# Side chains at the interface of a minibinder and a pseudouridine synthase

The target is a pseudouridine synthase from Brachyspira, possibly a single domain of it: MRLNKYIASLNIASRREADNLIKDGKVKVNGEIILNPATQVSETDKVECDKDEKNKIYIKLNKPRGYVVSTNKDEGKTIYELLNNKLKGVYPVGRLDKDSNGLILLTNDGVFAKKIIGENSNCEKEYYVKVNDNIPDGALKKLEYGISLDGKKLKPAKTKRITKNSFNIILTEGRNRQIRRMCEKVGFEVIILKRLRINNIFLNELKEGKFEYLTKEEINCIMEI

The starting minibinder has 63 residues: SEIARLAAEEERLEAEGWEQYQELMRMQERGLRGTPEFLALDAEQTRTMAQWYAVIDKRKALQ

Predicted starting complex, target first:
Amino acid sequence: MRLNKYIASLNIASRREADNLIKDGKVKVNGEIILNPATQVSETDKVECDKDEKNKIYIKLNKPRGYVVSTNKDEGKTIYELLNNKLKGVYPVGRLDKDSNGLILLTNDGVFAKKIIGENSNCEKEYYVKVNDNIPDGALKKLEYGISLDGKKLKPAKTKRITKNSFNIILTEGRNRQIRRMCEKVGFEVIILKRLRINNIFLNELKEGKFEYLTKEEINCIMEI
Amino acid sequence: SEIARLAAEEERLEAEGWEQYQELMRMQERGLRGTPEFLALDAEQTRTMAQWYAVIDKRKALQ
Repeated sequence: MRLNKYIASLNIASRREADNLIKDGKVKVNGEIILNPATQVSETDKVECDKDEKNKIYIKLNKPRGYVVSTNKDEGKTIYELLNNKLKGVYPVGRLDKDSNGLILLTNDGVFAKKIIGENSNCEKEYYVKVNDNIPDGALKKLEYGISLDGKKLKPAKTKRITKNSFNIILTEGRNRQIRRMCEKVGFEVIILKRLRINNIFLNELKEGKFEYLTKEEINCIMEI
Repeated sequence: SEIARLAAEEERLEAEGWEQYQELMRMQERGLRGTPEFLALDAEQTRTMAQWYAVIDKRKALQ
């Protein structure tokens, strides 16, 4: 069996990816680096492939207020000013408004991003929300059910009251400025909006303005959605 | 007066609920989300704010 076909049969690379790994010197057969994808191998040969998650980047950032989620520096301070130059090709997974703060993810993996912000995603996003006035329990219940945006009914949400004018909310969708518009529909203006969690991913001890790489566990839990 | 007592209780319960939430956030920062202690405090914070709202309803009924 050709070496490139053998590697592809392990479901760790496409045949084209296998060719590139071999040509890049990342494949060993019986302890020897092999550069020819057409090399014949058998089931008794020891094939080692140094295919890792190289080139895939998954980070979380504790976004401060005042930073724009954009690649365009002409729009003011962008979240990219908080990153280093080794993070090539990353883009935000979802958005946070300039005046919002908290957890935002960045990646170059479209499959990962789709799990979180895709149309049929069930990825939970949890926020702390403070509004401009005391909010009654009846309004919190309306936020959980019965609101339509853009002519389409929202998925159910969960709320938990924190103070007279603040609550946590869990959403499984992310329409444009969704929480702010939901609150407007029940008569309230959002004055603080902080994303606390995306599914199994939390800020934990990550300080405001700082980023860190996601753990394999964090990545895998998202990929299993 | 009963209204004054309920107003004081309302203020006390809100302060307690806020302190419980602050502790939940400190526990989360230490990686303790999902522990039995975290879950118990989370449930207690929910109960505190339910009591707070019940006090508000009683006060409104007297006005």

Two binder helices lie against a site made mostly of strands, centred on the target's Lys160, Arg161, Ile162 and Thr163, with Tyr128 and Asn168 alongside. Target loops contribute Lys164, Phe202 and Asn204, and a helix supplies Asp137. Every residue numbered above 100 belongs to the target, and the others named here belong to the binder.

All structures and binding outcomes here are computed predictions rather than measurements. Each step mutates the best design so far, the parent, and is compared with it.

## Glu29Ala

How does Glu29Ala change binding? It greatly boosts predicted binding, and the variant becomes the parent. In the first helix, alanine rests against the target's Asn204 just as glutamate does. Perhaps it keeps that contact without the cost of drawing a charge away from water.

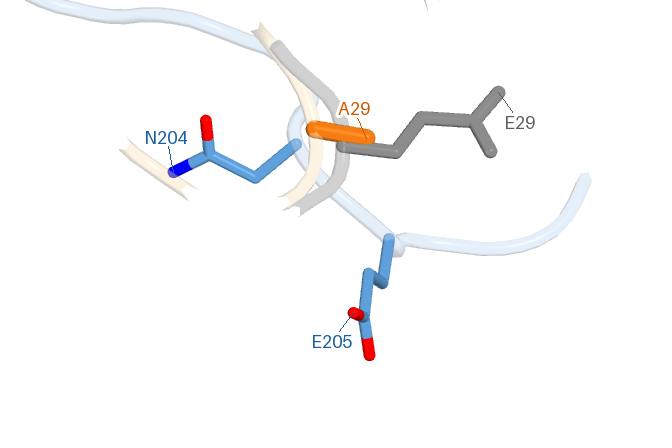
Glu29Ala is shown near Asn204 and Glu205, with the old side chain gray, the new one orange and target residues blue. In every panel, a dashed line is a polar contact in that particular model; the description keeps to bonds found in a majority of the models.

## Gln28Val

What does Gln28Val do for binding? It severely impairs it in the prediction. The parent's Gln28, in the first helix, lies against the target's Phe202, but the variant finds no reliable placement. Valine may be too short to reach the ring, and its branching suits helices poorly.

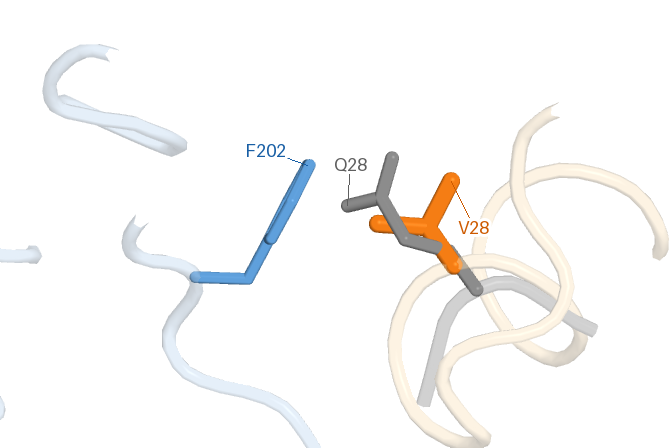
Gln28Val is overlaid on the parent's pose beside the target's Phe202.

## Glu14Asp and Tyr21Gln

Would a variant with Glu14Asp and Tyr21Gln lose its grip? Yes, its predicted grip loosens sharply. In the parent's first helix, Glu14 touches Thr163 and Lys164, while Tyr21 nestles against Tyr128 and Ile162 and hydrogen-bonds to Asn168. The variant cannot be placed with confidence, and this step alone cannot separate the two mutations.

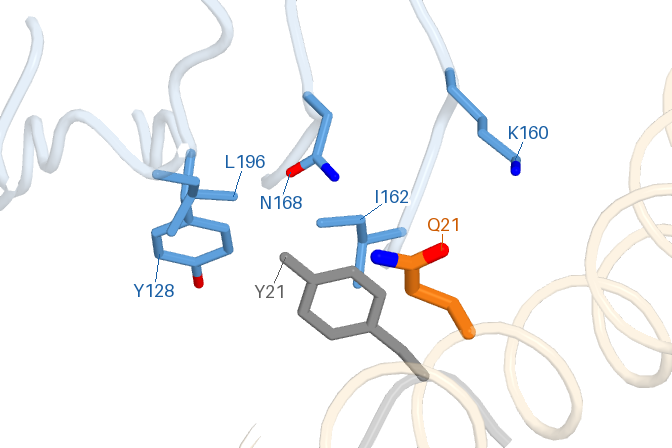
Tyr21Gln is shown among the target's Tyr128, Lys160, Ile162, Asn168 and Leu196.

## Glu14Pro

Is the Glu14Pro variant a weaker or stronger partner? Weaker, the prediction says. Proline makes no lasting target contact, giving up glutamate's hydrogen bond to the Lys164 backbone, and the binder's Tyr53 leaves Arg161. Lacking a backbone NH, proline may also distort the helix.

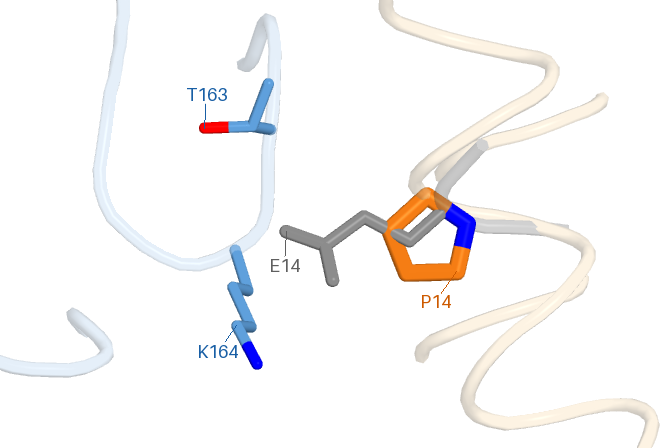
Glu14Pro appears beside the target's Thr163 and Lys164.

## Glu14Asp

How does Glu14Asp alone change binding? It gives a large predicted boost and joins Ala29 in the parent. The shorter acid retains the packing and backbone hydrogen bond at Lys164 but lets go of Thr163. Hydrogen bonds from Gln45 to the Arg161 backbone and from Thr46 to Lys160 also disappear, so the contacts do not explain the gain. The result does implicate Tyr21Gln in the earlier pair's decline.

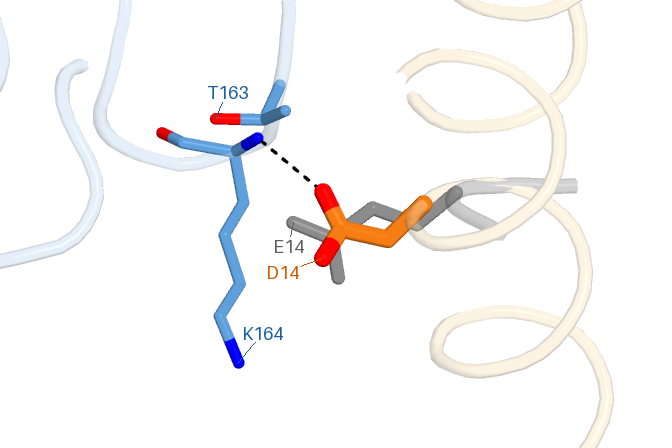
Glu14Asp appears beside the target's Thr163 and Lys164.

## Gln45Arg

And Gln45Arg? It badly impairs predicted binding. From the second helix, the parent's Gln45 now hydrogen-bonds to the backbone of the target's Ile162, whereas the variant has no dependable binding position. Arginine is probably too long here, and it brings positive charge toward Lys160 and Arg161.

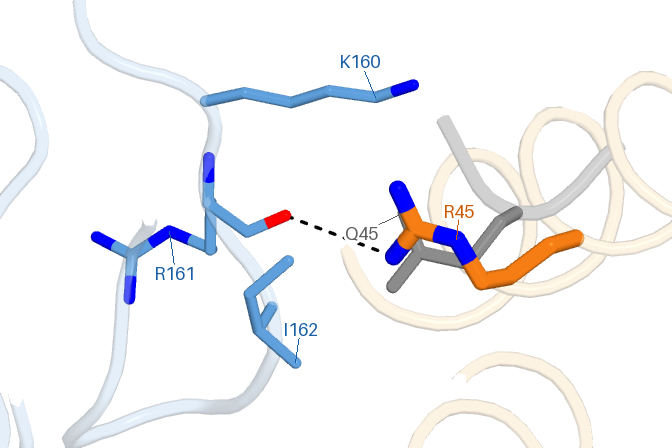
Gln45Arg is shown with the target's Lys160, Arg161 and Ile162.

## Gln28Glu

Would Gln28Glu loosen the binder's grip? Yes, the modelled grip is far looser. Both side chains lie against the target's Phe202 and have nearly the same shape. Charge is the likely difference, since a carboxylate is costly to shield from water beside a nonpolar ring.

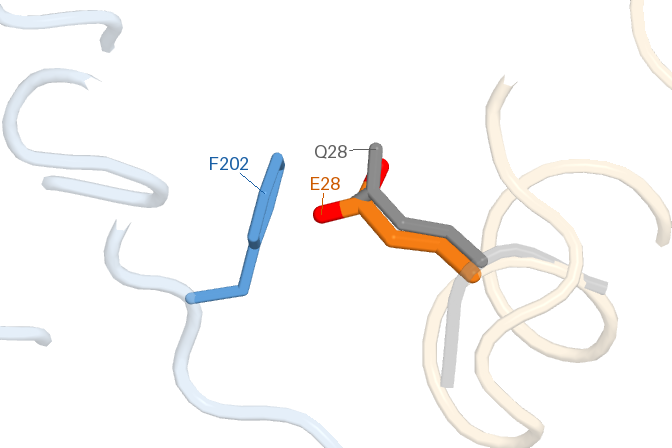
Gln28Glu sits next to the target's Phe202.

## Tyr21Phe and Tyr53Gly

Do Tyr21Phe and Tyr53Gly make a weaker or stronger partner? Apparently neither: predicted binding is about the same, and the parent stays. Phe21 preserves the ring's packing without the hydrogen bond to Asn168. In the second helix, Gly53 gives up tyrosine's contacts with Pro136, Asp137 and Arg161, while Gln45 regains its bond to the Arg161 backbone. Both mutations may be harmless, or their effects may cancel.

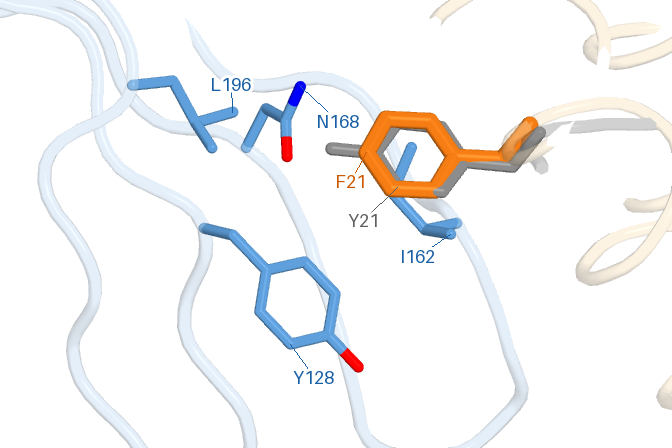
Tyr21Phe is shown among the target's Tyr128, Ile162, Asn168 and Leu196.

## Trp52Asp

What happens to binding with Trp52Asp? It is predicted to erode severely. Trp52, in the second helix, leans on the target's Arg161 and Lys164, and without it no convincing complex emerges. An acid might seem a natural partner for these residues, but their long side chains probably gain more from a broad aromatic face.

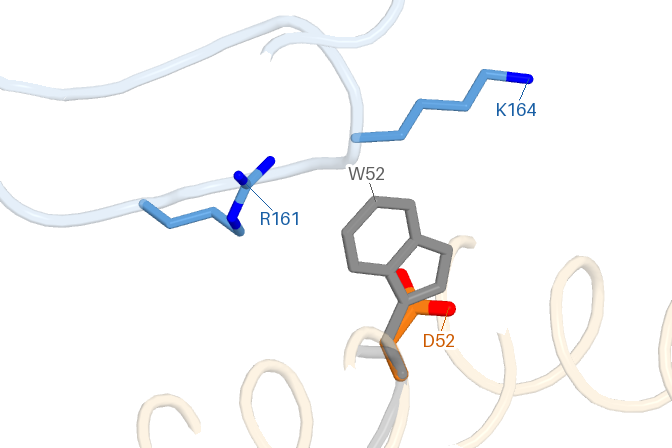
Trp52Asp is overlaid on the parent's pose near the target's Arg161 and Lys164.

## Met49Arg

What about Met49Arg? It greatly impairs computed binding. Met49, in the second helix, covers the target's Arg161, Ile162 and Thr163. Arginine trades the packing on Ile162 for a hydrogen bond to its backbone, and the binder shifts, losing the salt bridge from its loop residue Arg33 to Glu126 and the backbone hydrogen bond from Asp42 to Lys160. One new bond seems poor compensation for a disturbed fit.

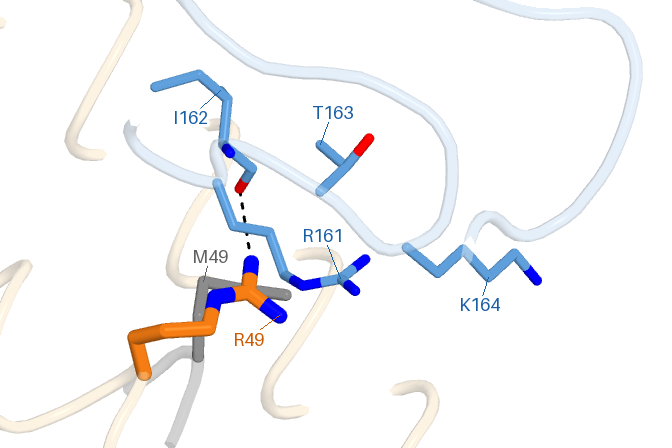
Met49Arg is shown along the target's Arg161, Ile162, Thr163 and Lys164.

## Trp18Gln

Would the binder lose its hold with Trp18Gln? Yes, its predicted hold slackens greatly. From the first helix, tryptophan spans the target's Tyr128, Ile162 and Thr163, while glutamine reaches only Thr163. Tyr53 also loses touch with Arg161. A new salt bridge from Glu11 to Lys164 apparently cannot replace the lost nonpolar surface.

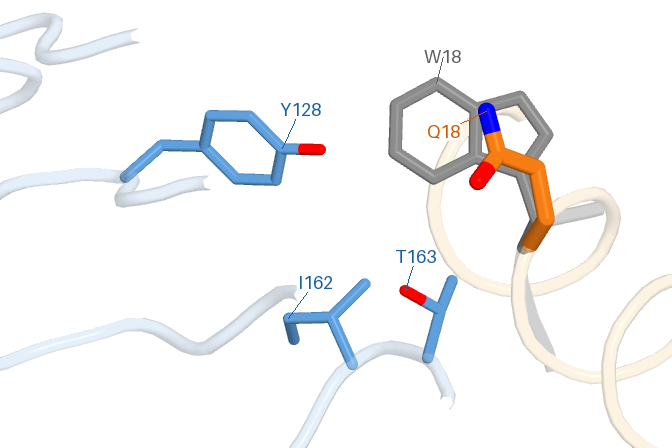
Trp18Gln appears with the target's Tyr128, Ile162 and Thr163.

## Asp42Pro

Does Asp42Pro make a weaker or stronger partner? A much weaker one is predicted. This second-helix position keeps its backbone hydrogen bond to the target's Lys160 but loses the salt bridge. Thr46 gains a bond to Lys160, Gln45 swaps its Ile162 hydrogen bond for packing, and Arg33 parts from Glu126. Both lost charge pairing and helix strain could contribute.

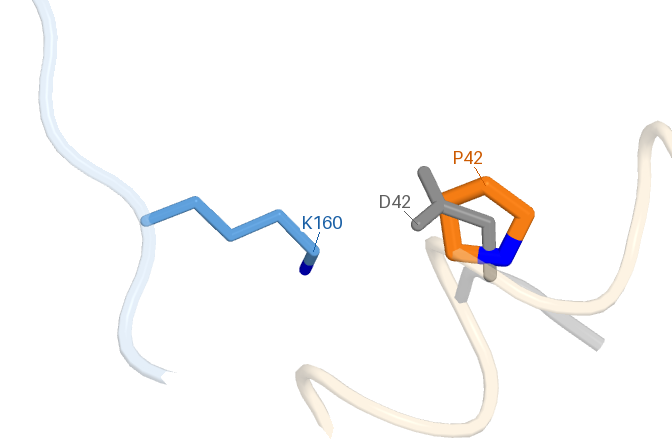
Asp42Pro sits next to the target's Lys160.

## Tyr21Met

How does Tyr21Met alter binding? It erodes predicted binding steeply. Tyrosine fits against the target's Tyr128, Ile162 and Asn168, but with methionine the binder's placement becomes uncertain. A nonpolar side chain alone seems insufficient, which suggests that the flat, rigid ring matters.

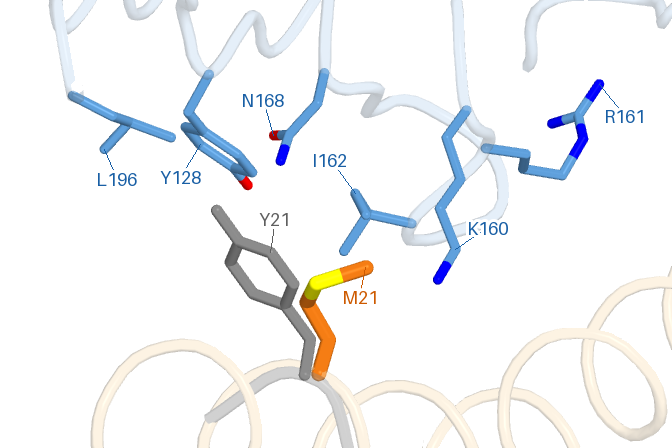
Tyr21Met is overlaid on the parent's pose among target residues including Tyr128, Ile162 and Asn168.

## Tyr21Phe and Gln45Tyr

And Tyr21Phe together with Gln45Tyr? The pair sharply impairs modelled binding. It removes the groups that hydrogen-bond to Asn168 and the Ile162 backbone, and no trustworthy arrangement is found. Because Phe21 is tolerated alongside Gly53, bulky Tyr45 is the likelier cause, though neither mutation is tested alone.

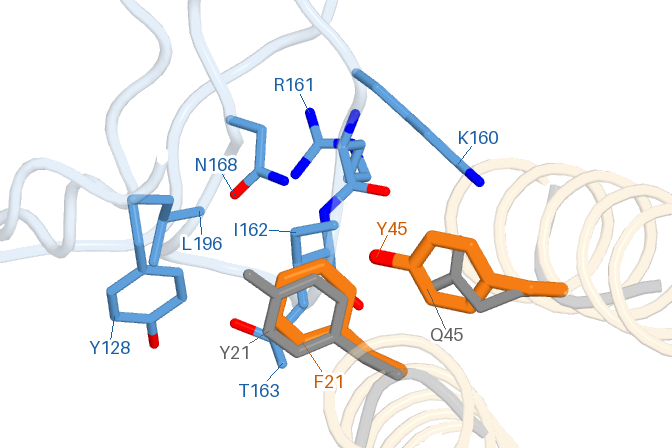
Tyr21Phe and Gln45Tyr are overlaid on the parent's pose near target residues including Tyr128, Arg161, Ile162 and Asn168.

## Gln28Leu

Would Gln28Leu cost the binder some grip? Yes, its grip is expected to loosen. Leucine still meets the target's Phe202, though Arg33 loses its salt bridge to Glu126. With valine and glutamate also ranking lower, the position seems to prefer glutamine's combination of reach, polarity and neutrality.

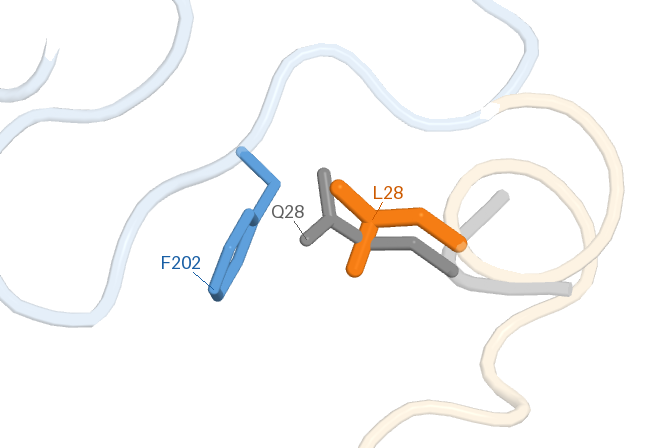
Gln28Leu sits next to the target's Phe202.

## Tyr53Ser and Ile56Asn

Is the variant with Tyr53Ser and Ile56Asn a weaker or stronger partner? Stronger, by prediction, and both mutations enter the parent. Ser53 hydrogen-bonds to the target's Asp137, replacing tyrosine's broader packing and its bond to that residue's backbone. Position 56, further along the second helix, makes no persistent target contact before or after. The gain belongs to the pair, and it comes despite the loss of Arg33's salt bridge to Glu126.

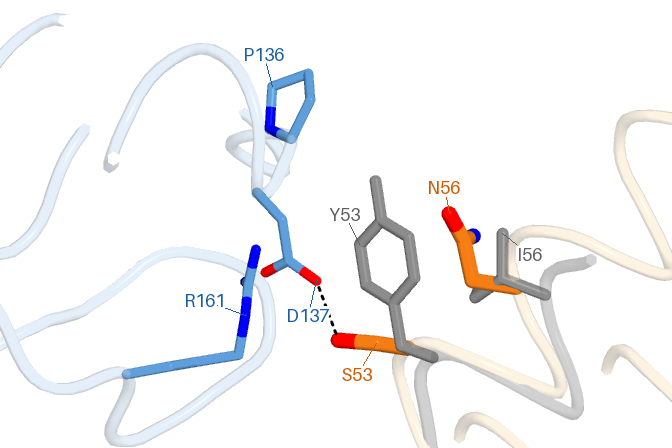
Tyr53Ser and Ile56Asn are shown with the target's Pro136, Asp137 and Arg161.

## Ser53Asp

How does Ser53Asp affect binding? It erodes predicted binding heavily, so serine stays. The hydrogen bond to the target's Asp137 gives way to two neighbouring negative charges, which probably repel.

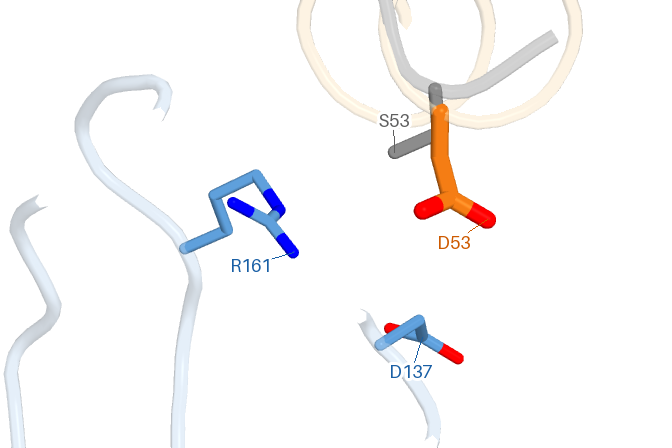
Ser53Asp appears beside the target's Asp137 and Arg161.

## What does this target want from a binder?

The best design carries Glu14Asp, Glu29Ala, Tyr53Ser and Ile56Asn. Its interface is confidently modelled, and its predicted binding is far better than that of the starting design.

Its sequence is: SEIARLAAEEERLDAEGWEQYQELMRMQARGLRGTPEFLALDAEQTRTMAQWSAVNDKRKALQ

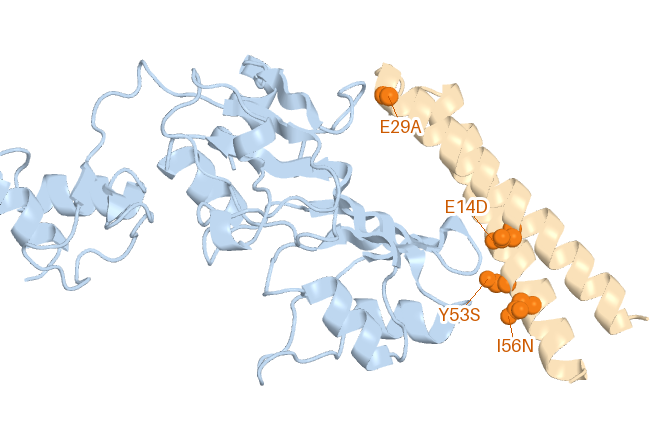
The whole final complex has the target in pale blue, the binder in pale orange and the side chains that differ from the start as orange spheres.

The predictions favor large, uncharged side chains over the target's strands: Trp18 and an aromatic ring at binder position 21 against Tyr128 and Ile162, Met49 across Arg161 to Thr163, and Trp52 against Asn134, Arg161 and Lys164.

Around that core, they favor compact polar partners, with Asp14 at the Lys164 backbone, Asp42 paired with Lys160 and Gln45 at the Ile162 backbone. Ser53 suits Asp137, although its advantage over tyrosine is seen only together with Asn56. At the target's loop, neutral Gln28 is preferred on Phe202 and small Ala29 on Asn204.

The predictions disfavor proline at helical positions 14 and 42, acids facing Phe202 or Asp137, arginine at 45 or 49 beside the target's basic strand, and the nonaromatic replacements tried at 18, 21 and 52. In these models, an added hydrogen bond or salt bridge does not make up for disturbed core packing.